Mutations in a minibinder against a histidine triad protein

Target, a histidine triad (HIT) family protein from Gammaproteobacteria: MDSLTLAPSFRVTGISMHEPENYTCPFCRLLNDKVESNAEVIFESEHSVGFLGLHGNEGSGPTVLVASKEHYENLYDLPSEVLADTFLLAKKIAIALNQEFEVDGTTILQHNEPAGNQDVWHFHLHVKGRLKGDSLYKKTAFKLTSNEKDDIRQRLRRYQ

Starting binder, 64 residues: MFELTDDLYFRIDFLADEDVGGDYYRFEAYKKDDQIYVYFYDKDGDLLYKIILLDKNDYKVERV

Folding the sequences together gives this model.
């Protein structure tokens, strides 16, 4: 078999590579159930919204999540128009992090399927402020207070 | 080795906010027997509750 194409029978039965049936999507809940615009949303474009991420790893900069307004499981079925819009918003956010928070760099992450570290089945980007010596992933997370979140959102909103 | 990825981190915090009001200072996560156990602590380091991720949708909360 010189082909790189794998036969369907190679798949492991019973392991979901995709959105589960009856999935309760966190982003759909946040976008549909909570419309307190300034409390959660920092950035908005035609097809995307930007939220402040909940916690960073200890010693890292802020993280902003950029999610499509409409529900798409991940990158594979994402319309090109939404893809472009979402990355343009992420670019604006990365620049804002660089200019406002004195981060040493920015990382953009997007995950597809469990092996790609997808655990939330709604297309989104993580735009992360990075500091020298930080770690991308840790076992401990700290919750931002409401005052900390409000301060970060106010500072970032100036770049909308 | 188990990693607390950014997607998993978001899912955990969303569930904590939805089910227990998000009243915690920090959490730690680890994997055991293909399940993810998440322990939530206050500022004094006292355990408040835990969440066990059963699969991609289901979870349960256990209070201490």

The binder's first helix lies in a site lined by the target's His111, His124 and His126 and flanked by its Pro26, Phe27, Leu30 and Leu54. The binder's first strand pairs with the target's backbone from Lys139 to Lys143, and a binder loop reaches target Pro20 and Trp121. All structures and outcomes described here are computed predictions, none verified by measurement.

1. Were the binder to take on F2P+L8N, the predicted result would be a large loss of binding. Binder Phe2 has no steady target contact, while Leu8, in the helix, rests against target Asp119. Proline restricts the backbone and asparagine suits a helix less well than leucine, so either could contribute, but the variant has no reliable pose to examine.

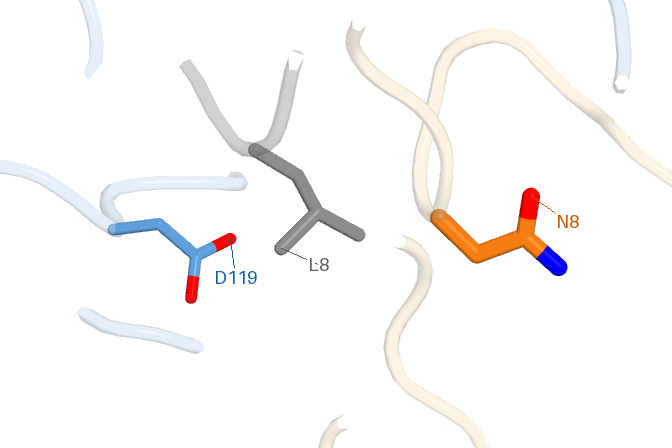
L8N near target Asp119, overlaid on the earlier pose, with the old side chain gray, the new one orange and target residues blue. Here and below, any dashes link polar atoms that lie close in one sampled model; only those that persist from model to model count as bonds in the text.

2. In mutant Y24Q+F27V, predicted binding is greatly diminished. Binder Tyr24 lies against target Lys143, and binder Phe27 both covers target Ala141 and pairs with its backbone. The variant's placement is uncertain; removing two rings may leave the paired strands poorly packed.

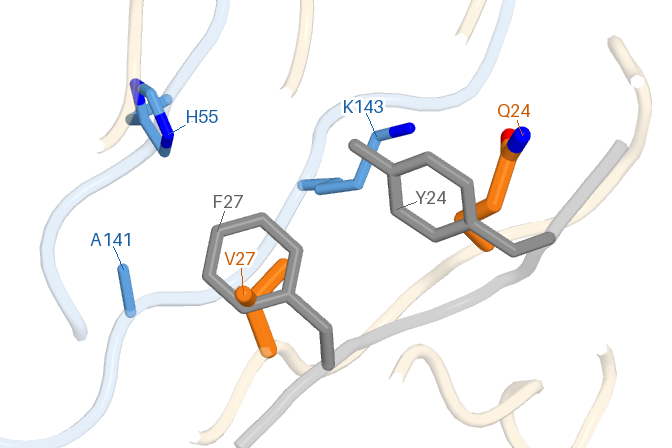
F27V and Y24Q with target His55, Ala141 and Lys143.

3. Should the binder carry L8F+D13N+E18D+R26K, its modelled affinity falls steeply. Binder Asp13 and Glu18 form salt bridges with target Lys143 and Arg29, while binder Leu8 and Arg26 touch target Asp119 and Phe142. The mutations neutralize one acid, shorten the other and alter both packing partners. With no dependable pose, their effects cannot be separated.

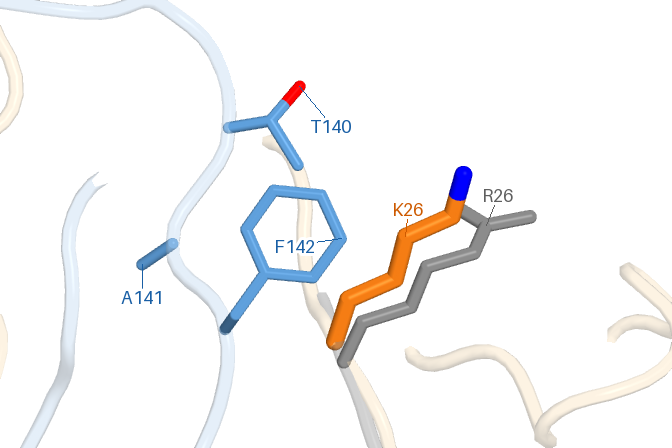
R26K beside target Thr140, Ala141 and Phe142.

4. Introducing D7S+A29F gives a large predicted decline in binding. Binder Asp7 hydrogen-bonds to target His124 and His126 and to the backbone of Asp119 and Val120, a network that serine is probably too short to span. Binder Ala29 pairs with the backbone of target Lys139, where a ring may be hard to fit. No clear binding mode emerges.

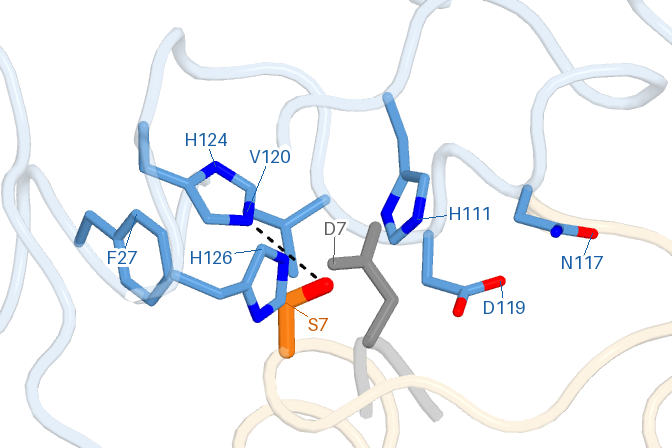
D7S among target His111, Asp119, Val120, His124 and His126.

5. Given M1H+D6S, the variant is expected to fall far short of the best design so far. Binder Met1 has no stable contact, whereas Asp6 hydrogen-bonds to target His111 and lies against His126 and Tyr137. Losing this carboxylate is the likelier cause, although the pose is too uncertain to confirm it.

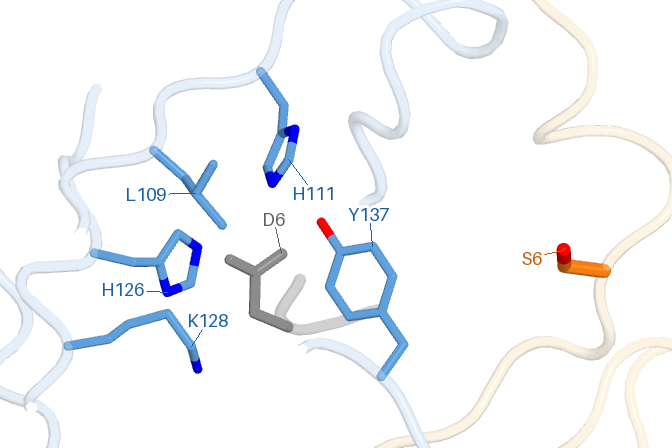
D6S overlaid on the earlier pose, near target His111, His126, Lys128 and Tyr137.

6. Taken together, Y9F+D17N+Y24F+Y25R appear to disfavor binding in the model. Binder Phe9 keeps the packing on target Leu54, His55 and Ala141 but, lacking a hydroxyl, loses the hydrogen bonds to His55. Binder Asn17 only grazes target Lys143, where aspartate made a salt bridge. Binder Phe24 still lies against that lysine, and Arg25 keeps its backbone pairing but leaves target Phe142. The lost polar contacts may explain the decline.

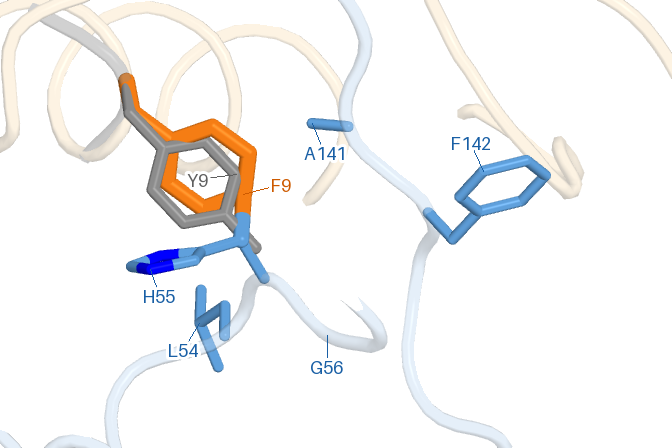
Y9F with target Leu54, His55 and Ala141.

7. Were the binder to take on E18F+K56H, the predicted result would be improved binding. At the helix end, binder Phe18 trades a salt bridge with target Arg29 for packing on Leu30 and Ser37, and binder Asp19 takes over that bridge. In the loop, binder His56 sits against target Pro20 and Trp121 and hydrogen-bonds to the latter. The salt bridge from binder Lys56 to target Asp119 is replaced by one from binder Arg11. The pair thus seems to add ring packing while other residues maintain the charge pairing. This becomes the best design so far.

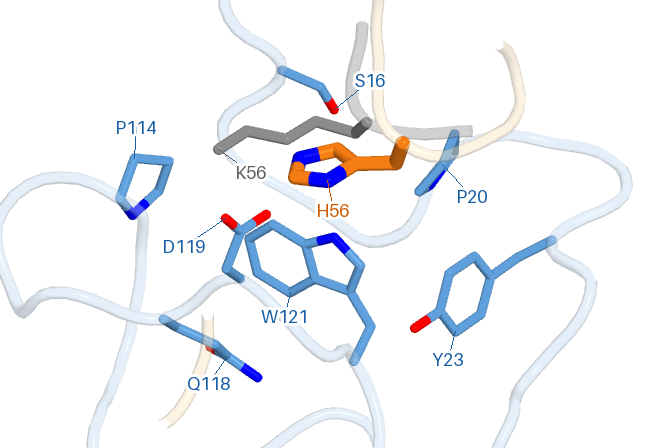
K56H with target Pro20, Asp119 and Trp121.

8. In mutant F2H+D6H+L8I+N57F, predicted binding is sharply diminished, and the pose is unresolved. Binder Asp6 is again removed from beside target His111, and binder Asn57 gives way to a side chain unable to hydrogen-bond to the backbone of target Glu21 and Asn22. Either could matter, as could branching at binder position 8, next to target Asp119. Binder Phe2 has no regular contact to lose.

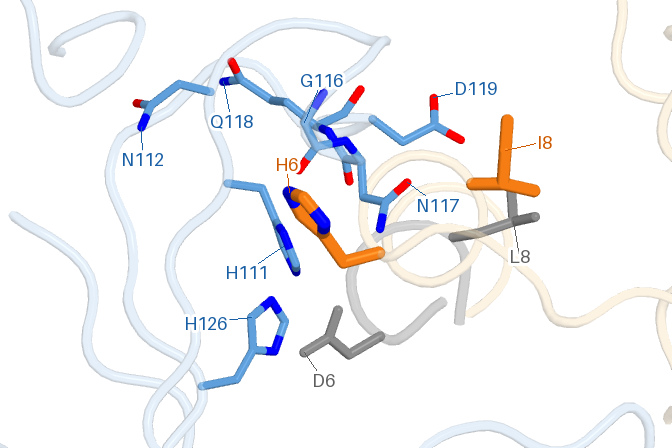
D6H and L8I overlaid on the earlier pose, near target His111, Asp119 and His126.

9. Should the binder carry F2L+A29L, its modelled affinity drops markedly. Binder Phe2 holds no steady contact, and Ala29 meets target Lys139 through its backbone. The variant cannot be placed reliably. As in design 4, a larger residue at position 29 may disturb the strand or the binder's own packing.

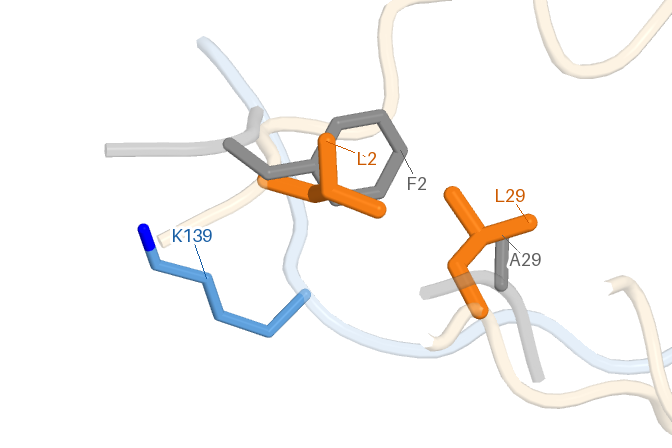
A29L and F2L, with target Lys139.

10. Introducing D7I+H56N brings a steep predicted decline in binding. Isoleucine cannot reproduce binder Asp7's hydrogen bonds to target His124, His126 and the nearby backbone, and asparagine lacks the ring that binder His56 sets against target Pro20 and Trp121. No pose is trustworthy, but the result agrees with design 4 in suggesting a need for Asp7.

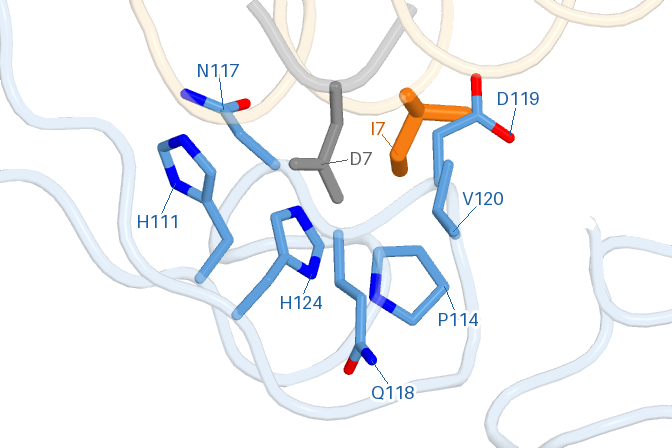
D7I overlaid on the earlier pose, among target His111, Asp119, Val120 and His124.

11. Given T5S+D17E+A29L+H56R, the variant is expected to bind far less well than the best design so far. Binder Thr5, which touches target Asn117 and Tyr137, loses a methyl group, and the acid facing target Lys143 is lengthened. Binder position 29 is enlarged again, and the His56 ring is removed from beside target Trp121. The uncertain pose singles out none of these.

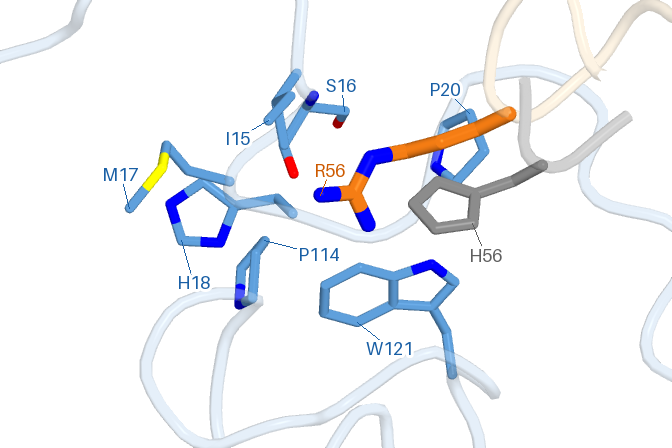
H56R overlaid on the earlier pose, near target Pro20 and Trp121.

12. Together, L8E+E28R appear strongly to disfavor binding in the model, which finds no settled pose. Binder Glu8 would put an acid beside target Asp119. Binder Arg28 reverses the charge of a residue lying on target Thr140, in a lysine-rich stretch. Repulsion is plausible at both places.

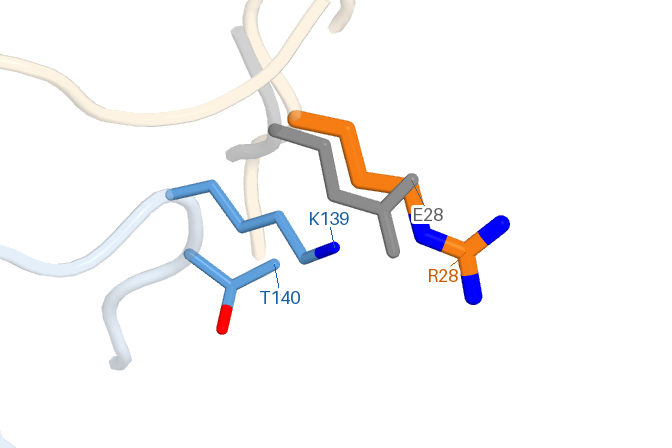
E28R beside target Lys139 and Thr140.

13. Were the binder to take on L4F+Y9K+F10D+F14Y, the predicted result would be stronger binding. Binder Asp10 gives up phenylalanine's broad nonpolar contact with target Pro26, Phe27, Leu30, Leu65 and Val120, and hydrogen-bonds to target His126 in place of binder Asp7. Binder Tyr14, still on target Pro26 and Leu30, now also covers Phe27 and Leu54, perhaps compensating. Binder Lys9 leaves target Leu54 but keeps Ala141, and hydrogen-bonds to target Asn57 and the Lys138 backbone. Binder Phe4 retains only target Lys139 of leucine's two lysine partners. The site seems to suit polar groups near its histidines and rings at its rim, though no mutation is isolated. All four are carried forward.

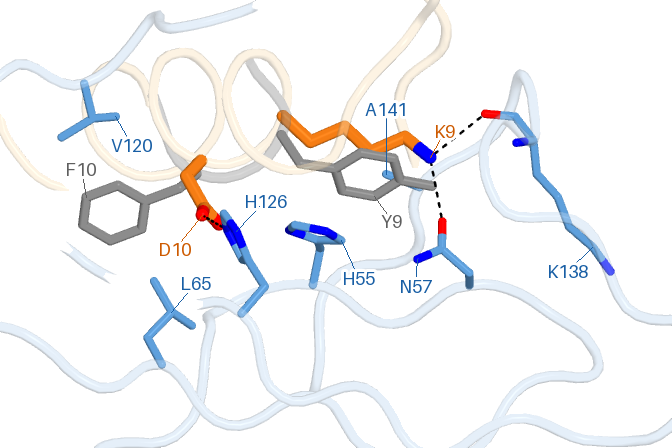
Y9K and F10D with target His55, Asn57, His126 and Lys138.

14. In mutant Y25K+R26Y, predicted binding is enhanced. Binder Lys25 keeps the backbone pairing with target Lys143 but no longer touches Phe142. Binder Tyr26 lies on target Thr140 and Phe142, as arginine did, and its ring may fit that surface better. Elsewhere, binder Asp6 leaves target Lys128 and regains the contacts with His111 and Tyr137 lost in design 13. Both mutations join the best design so far.

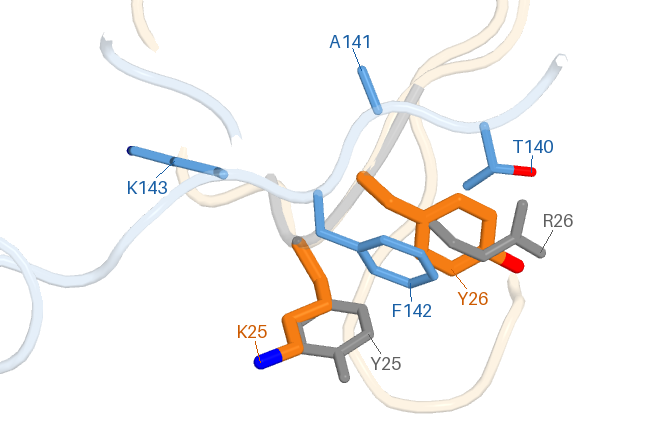
R26Y and Y25K along target Thr140 to Lys143.

15. Should the binder carry D13S+A29L, its modelled affinity falls heavily. Binder Asp13 now lies on target Leu54 and hydrogen-bonds to His55, which serine may not reach. Binder Ala29 only brushes target Lys139, yet its enlargement again accompanies an unreliable pose.

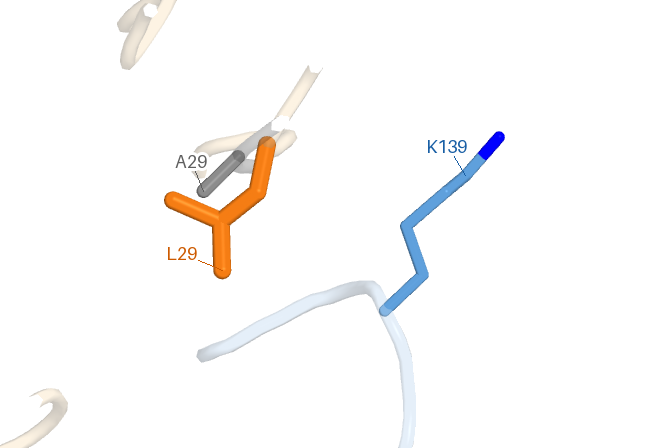
A29L overlaid on the earlier pose, beside target Lys139.

16. Introducing F2L+A29L on this newer background gives a large predicted decline in binding. This time a pose is obtained: binder Leu2 has no steady contact, and Leu29 pairs with the backbone of target Lys139. Binder Asp6 moves from target His111 and Tyr137 to Lys128. A similar shift was tolerated in design 13, so the contacts do not explain the size of the loss.

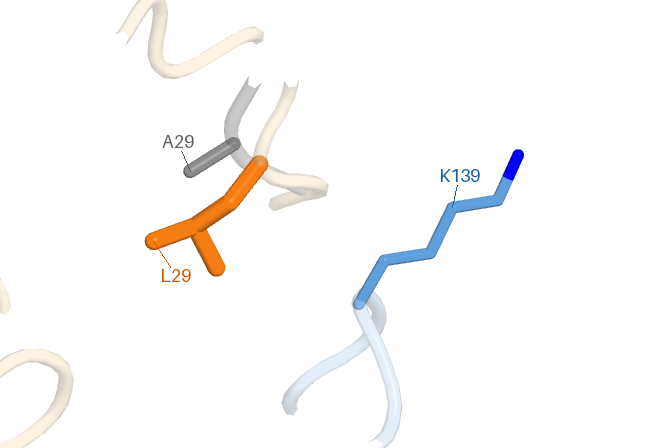
A29L next to target Lys139.

17. Given Y14E+D19E+Y30E+K43E, the variant is expected to fall far below the best design so far, and its placement is uncertain. Binder Glu14 would bring a charge to the nonpolar patch around target Phe27, and Glu30 replaces a tyrosine that packs against and hydrogen-bonds to target Lys139. The binder acid paired with target Arg29 is lengthened, while binder Lys43 has no lasting contact. The loss of the two rings is a plausible cause.

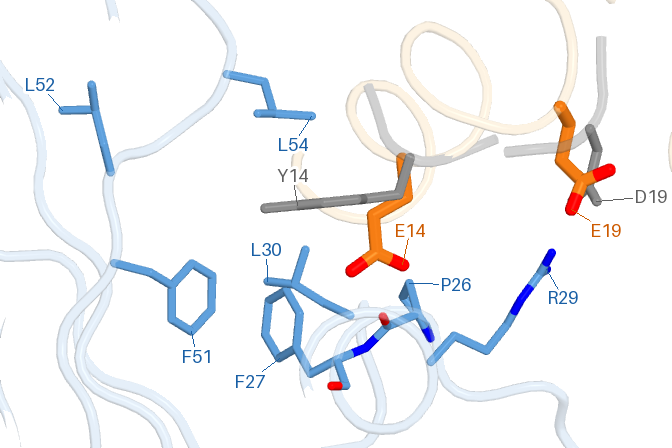
Y14E and D19E overlaid on the earlier pose, near target Pro26, Phe27, Arg29, Leu30 and Leu54.

Design 14 is the best overall, with a confidently modelled interface and far better predicted binding than the start. It carries L4F+Y9K+F10D+F14Y+E18F+Y25K+R26Y+K56H.

Final binder: MFEFTDDLKDRIDYLADFDVGGDYKYFEAYKKDDQIYVYFYDKDGDLLYKIILLDHNDYKVERV

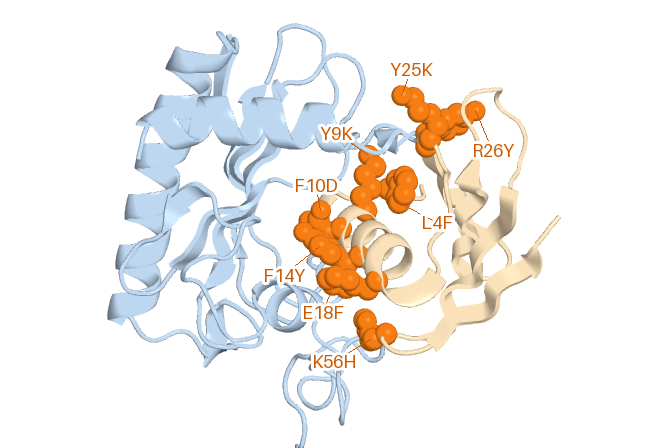
The final complex, with the target pale blue, the binder pale orange and side chains that differ from the start as orange spheres.

For this target, the predictions favor a helix that presents aspartates at binder positions 6, 7 and 10 to target His111, His124 and His126, with Lys9 and Asp13 hydrogen-bonding nearby. They favor aromatic residues at binder positions 14 and 18 over the target's Pro26 and Leu30 patch, and histidine at 56 against target Trp121. Binder Arg11 and Asp19 supply counter-charges for target Asp119 and Arg29. The binder's strand should stay paired with target Ala141 and Lys143, with rings at binder positions 24, 26, 27 and 30 covering that stretch.

The predictions argue against replacing binder Asp6, Asp7 or Leu8, enlarging Ala29, or putting like charges together. Every design combines several mutations, so these preferences are inferences from groups of changes.